User: How can a nanobody grip a site where hydrophobic side chains lie among flexible, positively charged arginines and lysines? The target is a type II toxin-antitoxin RelE/ParE family toxin from unclassified Candidatus Bathyarchaeota.

Target sequence: MNRKYRIEFTPRFRRRFKALSRDVQVRILRKVKLLQDDPYLGKPLRGEWRGIYSLRIGNFRVLYQLKDDCVFLLTVAHRKRIYQRQS

Starting nanobody: QVQLVESGGGLVQAGGSLRLSCAASGRTISTYTVGWFRRAPGKEREFVATIAGGGVSTFYTDSVKGRFTISRDHAKNTVSLQMNSLRPEDTAVYYCAASGFNFDLTEEEFYNYWGQGTRVTVSA

Structure prediction before any mutation:
Amino acid sequence: MNRKYRIEFTPRFRRRFKALSRDVQVRILRKVKLLQDDPYLGKPLRGEWRGIYSLRIGNFRVLYQLKDDCVFLLTVAHRKRIYQRQS
Amino acid sequence: QVQLVESGGGLVQAGGSLRLSCAASGRTISTYTVGWFRRAPGKEREFVATIAGGGVSTFYTDSVKGRFTISRDHAKNTVSLQMNSLRPEDTAVYYCAASGFNFDLTEEEFYNYWGQGTRVTVSA
Repeated sequence: MNRKYRIEFTPRFRRRFKALSRDVQVRILRKVKLLQDDPYLGKPLRGEWRGIYSLRIGNFRVLYQLKDDCVFLLTVAHRKRIYQRQS
Repeated sequence: QVQLVESGGGLVQAGGSLRLSCAASGRTISTYTVGWFRRAPGKEREFVATIAGGGVSTFYTDSVKGRFTISRDHAKNTVSLQMNSLRPEDTAVYYCAASGFNFDLTEEEFYNYWGQGTRVTVSA
């Protein structure tokens, strides 16, 4: 096992995360915890989103980026909303 | 990468006070969330208090609110738990834990680094 990455809640992510139900919050945290060991689990995005990854948690998506030893959680939204904004 | 050592446990009479300390080495933990958990004899480990990384946001389990205070000393790279008005029900092994998250988490599964624990006994 290599190093463990830190997980940084950005202000936008924190606000949207707090608006989710508790059970969705826990499901997201469990999946995000896996990024501490393997930050490349999410799908790399292309084009104007280059350098950003998308992690799937059921019908939700978490967008994040990597910098040094940290995973910056950028936002979370339902897959229909997050993909429409990407396109 | 982060090593945690608790200290300050001991035997105290009900109504008394203790101050637990969690010293970190290997890395500065100022951006890490730090929590205290406890395991009473015959019970599962439970959440006590947490202080979020990168700030001063704190959260306490209901049974310790108003009696326990968690605080951070960035210069000493430590987190402390001041325990006042102790009750026999507070008797437990107290564990310090740190998370790479910067959110005040209450679930132990999100904490990556754990100390060995320090025993607190509160006599009637």

Model: It has to bury nonpolar surface while leaving charged groups with water or a partner. All structures and binding outcomes here are predictions, untested by experiment. Each trial is compared with the parent, the best design so far.

User: What does F101I do in the binder's CDR3 loop?

Model: F101 rests against target I7, F9, L29, V32, K33 and Q36, between a strand and a helix. Predicted affinity rises sharply, and this becomes the parent. I101 keeps all but L29 and V32. Binder T106 gains a hydrogen bond to target R22, while binder R27 loses its salt bridge to target D69 and binder N102 its bond to the target F9 backbone. The compact, branched side chain may simply fit better.

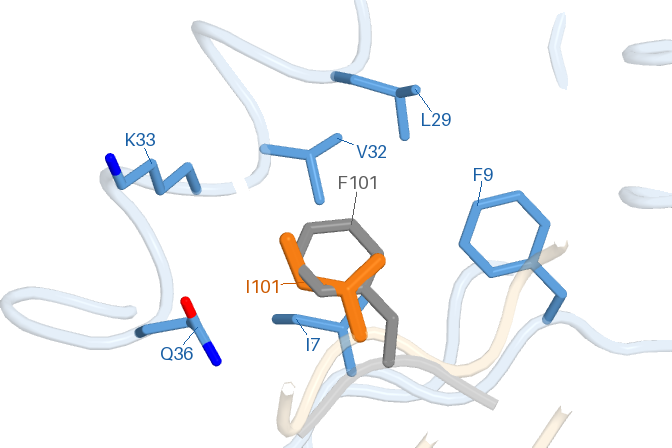
F101I near target I7, F9, K33 and Q36, with the old side chain gray, the new orange and target residues blue. The close-ups each come from a single predicted structure, whose polar contacts are dashed; the text goes by what most predictions agree on, which may be fewer bonds.

User: And N102S beside it?

Model: N102 pairs backbones with target I7 and hydrogen-bonds to E8 and, through its backbone, R14. Predicted affinity is essentially unchanged, so asparagine stays. Serine keeps the I7 pairing and touches E8, trading the other bonds for one to target F9's backbone, while binder I101 loses target K33. The backbone pairing may matter most.

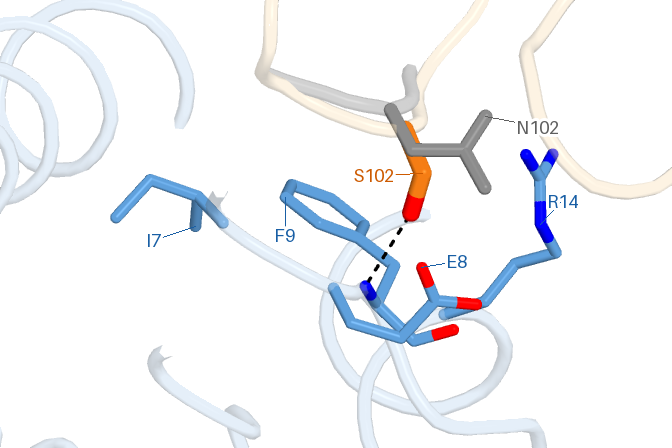
N102S with target I7, E8, F9 and R14.

User: What about I101N?

Model: I101 touches target I7, F9, K33 and Q36. The substitution is computed to be strongly unfavorable. No reliable binding pose emerges, probably because an amide is costly to bury against nonpolar residues.

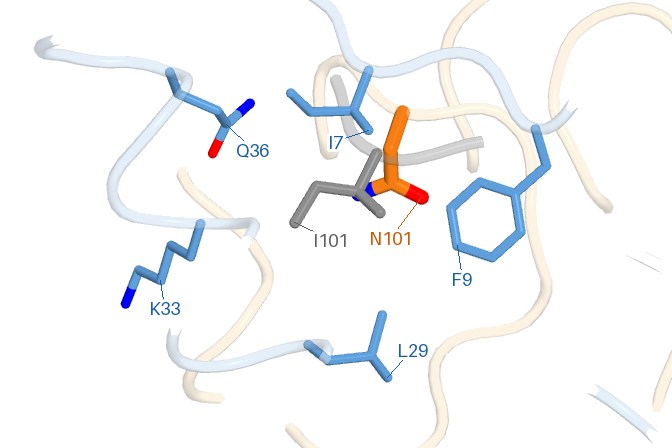
I101N overlaid on the parent's pose, near target I7, F9 and K33.

User: And the longer I101Q?

Model: It replaces the same isoleucine beside target I7 and F9. Predicted affinity falls steeply. The binder cannot be placed with confidence, suggesting that extra reach does not offset polarity.

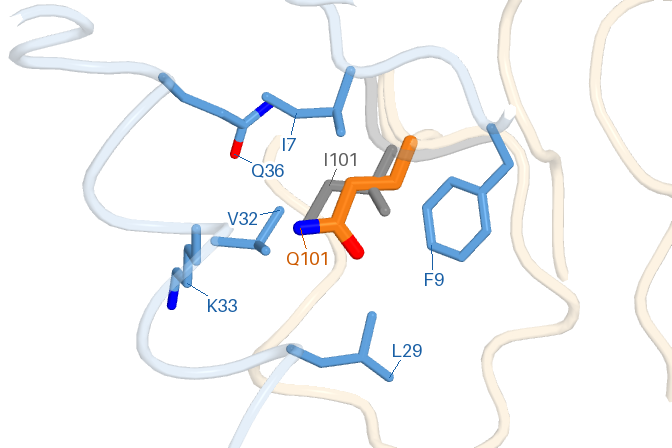
I101Q overlaid on the parent's pose, near target I7, F9 and V32.

User: How does I101T fare?

Model: Isoleucine meets target I7 and F9 with a beta-branched hydrocarbon. Threonine is computed to be highly unfavorable. It yields no dependable pose despite sharing that branch, perhaps being too small and polar.

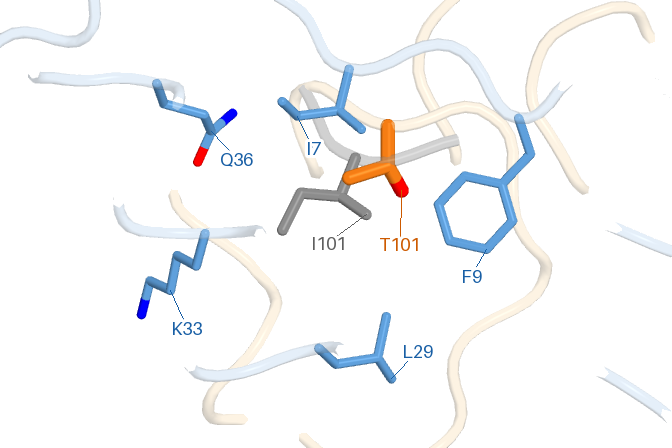
I101T with target I7, F9 and Q36.

User: What about E109D, further along CDR3?

Model: E109 forms a salt bridge with target R30 and a backbone hydrogen bond to K33. Predicted affinity falls. Aspartate keeps both, so the contacts do not explain the loss.

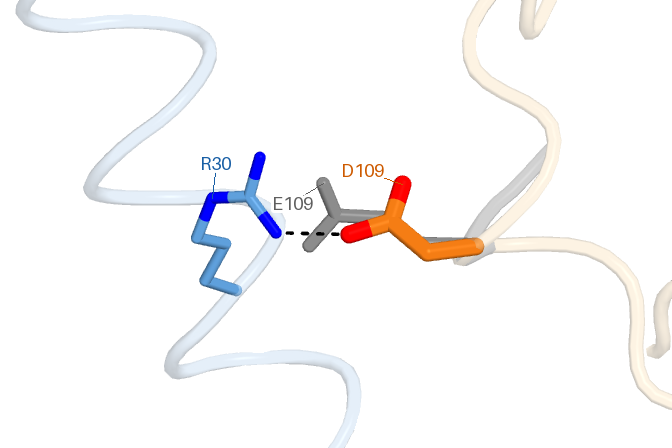
E109D with target R30.

User: And F103Q?

Model: This CDR3 ring lies against target F9, F17 and K18. Predicted affinity falls sharply. Glutamine retains only F9, and binder T106 loses its bond to target R22. A flexible amide probably cannot cover this aromatic patch.

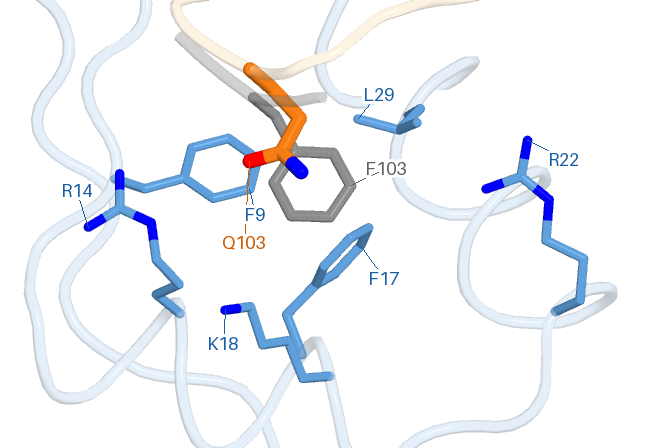
F103Q with target F9, F17 and K18.

User: What does T31E do in CDR1?

Model: T31 leans on R6 in the target's strand. The substitution is computed to be very unfavorable, and no credible pose remains. Glutamate might be expected to attract arginine, but perhaps its length does not fit here.

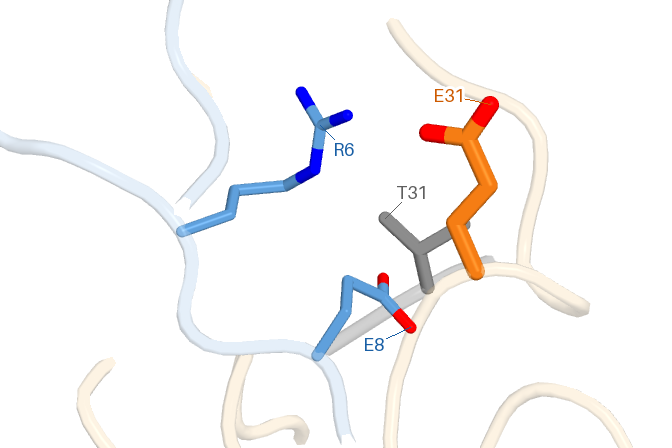
T31E with target R6 and E8.

User: How about F103Y?

Model: The parent's phenylalanine contacts target F9, F17 and K18. Predicted affinity rises, and Y103 is carried forward with I101. Tyrosine touches target F9, R14 and F17. It likely preserves aromatic packing while offering a polar tip to the charged surroundings, though no new hydrogen bond appears.

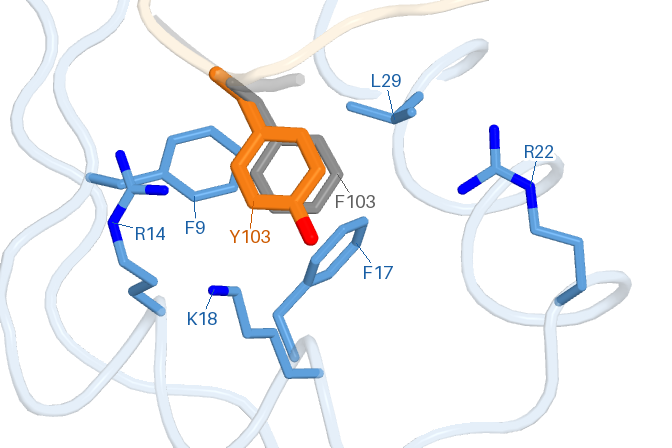
F103Y with target F9, R14, F17 and K18.

User: And I29L in CDR1?

Model: Binder I29 has no persistent contact with the target. Predicted affinity holds about level, and the parent stays. Leucine makes none either, which may explain the tolerance, although binder T31 loses a hydrogen bond to target R6.

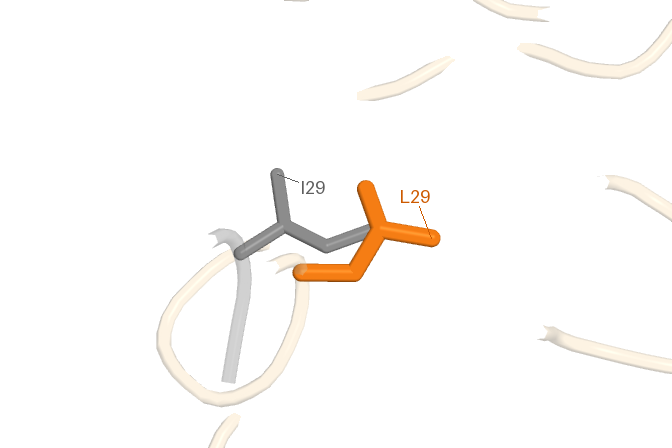
I29L, with no target residue close enough to show.

User: What happens with I101F on this parent?

Model: Here I101 touches target I7, K33 and Q36. Predicted affinity falls greatly, leaving no trustworthy pose. This agrees with the first trial: the larger ring seems to fit less well than isoleucine.

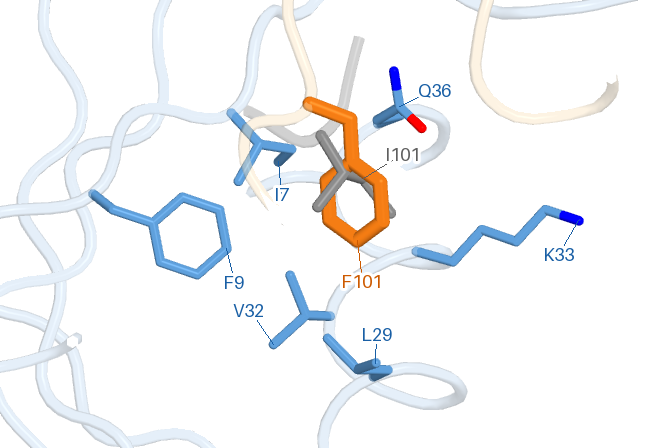
I101F with target I7, F9, K33 and Q36.

User: And E109D with Y103 present?

Model: E109 both lies along target R30 and pairs with its charge, while its backbone bonds to K33. The change is again computed to be unfavorable. Only the K33 bond survives, suggesting that the shorter acid reaches R30 less easily.

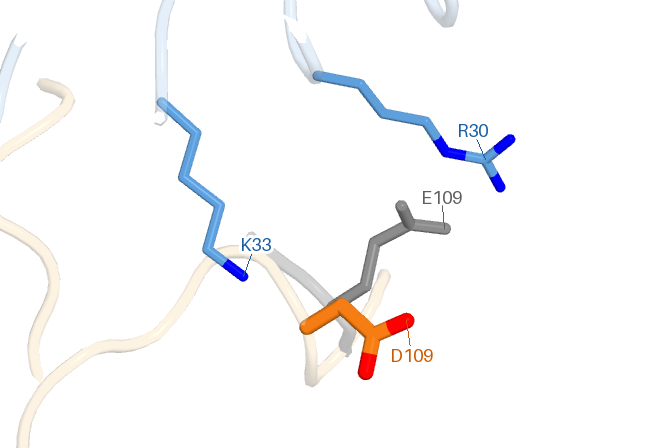
E109D with target R30 and K33.

User: What about I101V?

Model: Isoleucine sits against target I7, K33 and Q36. With one carbon fewer, predicted affinity falls sharply, and the pose becomes uncertain. Valine is also nonpolar and branched, so the site appears sensitive to volume.

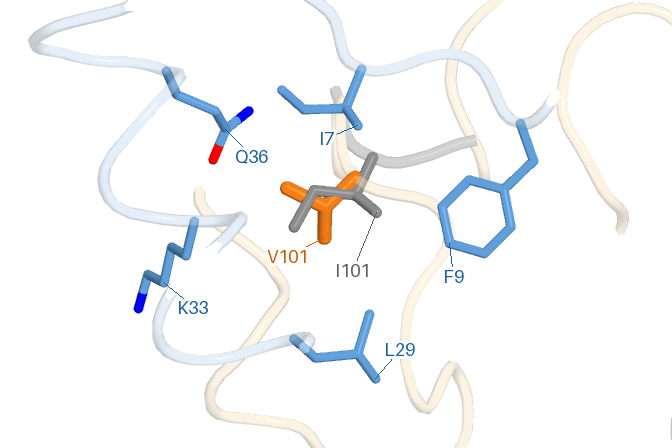
I101V overlaid on the parent's pose, near target I7, K33 and Q36.

User: And E109G?

Model: Glutamate engages target R30 by its side chain and K33 by its backbone. Glycine is computed to be strongly unfavorable. No convincing complex forms, plausibly because the charge pair vanishes and the loop loosens.

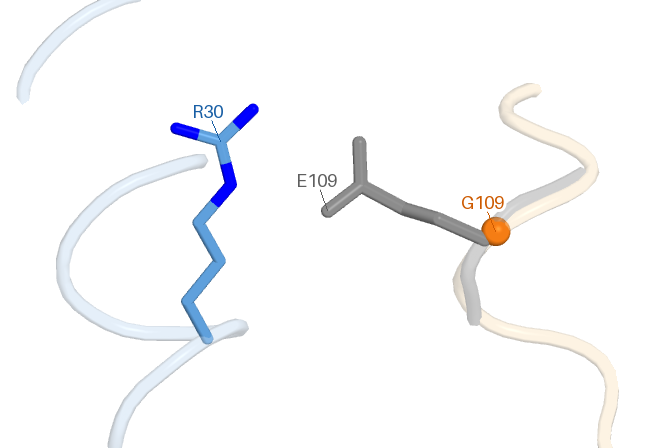
E109G overlaid on the parent's pose, near target R30.

User: What does Y103D do?

Model: Y103 covers target F9, R14 and F17. Predicted affinity falls steeply, with no reliable placement of the binder. Nearby positive charges apparently cannot repay the loss of the ring.

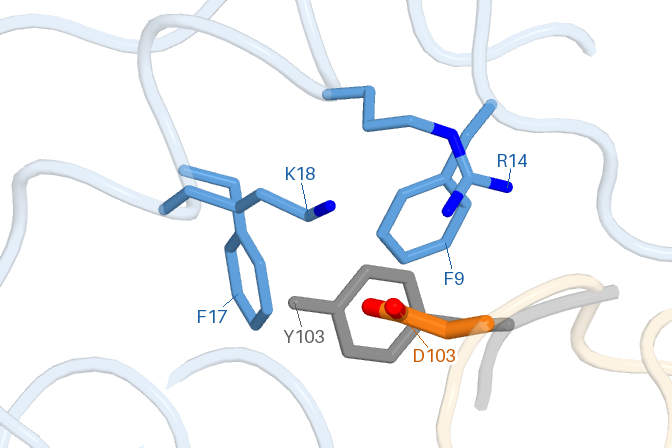
Y103D overlaid on the parent's pose, near target F9, R14, F17 and K18.

User: How does G100L fare in CDR3?

Model: G100 makes a backbone-to-backbone hydrogen bond with target I7. The substitution is computed to be favorable and joins the parent. Leucine keeps that bond and adds packing against target K4, R6 and Q36. Binder I101 trades target Q36 for F9, and binder T31 loses its bond to target R6. The gain likely comes from covering the hydrocarbon stems of long polar side chains.

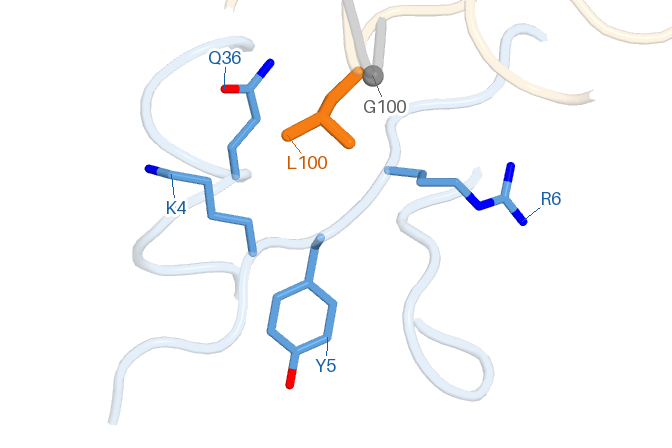
G100L with target K4, Y5, R6 and Q36.

User: And I101T next to that leucine?

Model: I101 now contacts target I7, F9 and K33. Once more, predicted affinity falls sharply. No dependable pose emerges, so L100 apparently cannot make up for a smaller, more polar neighbor.

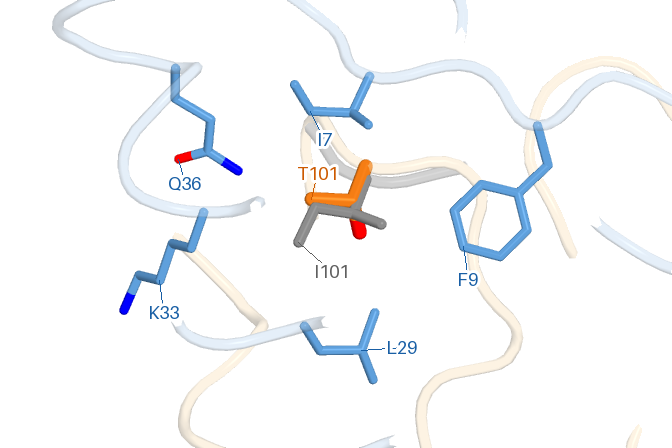
I101T overlaid on the parent's pose, near target I7, F9 and K33.

User: What about F110Y?

Model: F110, in CDR3, rests on L29 and R30 of the target's helix. Tyrosine is computed to be unfavorable, so phenylalanine stays. The contacts are the same and leave the loss unexplained, though partly burying a hydroxyl could be costly.

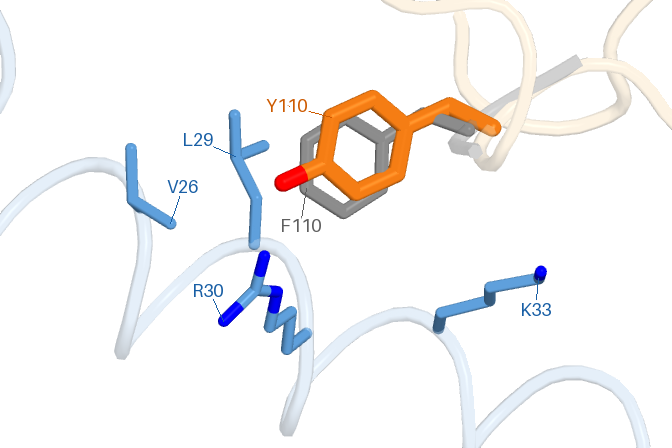
F110Y with target V26, L29, R30 and K33.

User: Which design is best overall?

Model: The one carrying G100L/F101I/F103Y, whose predicted affinity is far above that of the start.

Final sequence: QVQLVESGGGLVQAGGSLRLSCAASGRTISTYTVGWFRRAPGKEREFVATIAGGGVSTFYTDSVKGRFTISRDHAKNTVSLQMNSLRPEDTAVYYCAASLINYDLTEEEFYNYWGQGTRVTVSA

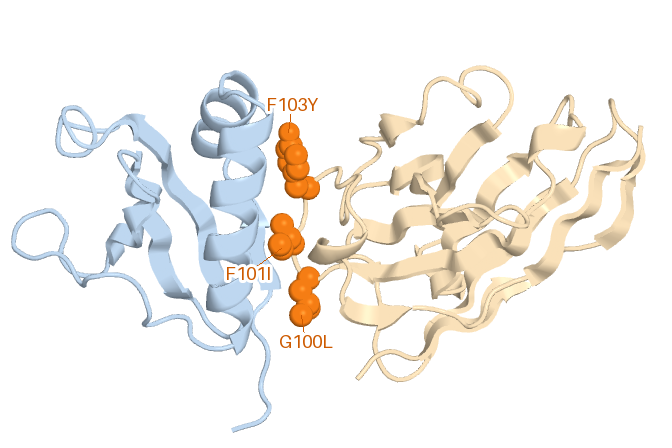
The final complex, with the target pale blue, the binder pale orange and the G100L/F101I/F103Y side chains as orange spheres.

User: What does this target want from a binder?

Model: The predictions favor a CDR3 that pairs its backbone with target I7 through positions 100 and 102 and packs closely around it. They prefer leucine over glycine at 100, isoleucine at 101 and an aromatic ring at 103, with tyrosine ahead of phenylalanine. Along the target's helix, they favor glutamate at binder 109 for target R30 and phenylalanine at 110 for target L29 and R30. Binder E107 also pairs with target R22, though no trial tests it.

Serine at binder 102 and leucine at 29 are tolerated. The predictions argue against polar, smaller or aromatic residues at 101, losing the ring at 103, shortening or removing the acid at 109, glutamate at 31 and tyrosine at 110.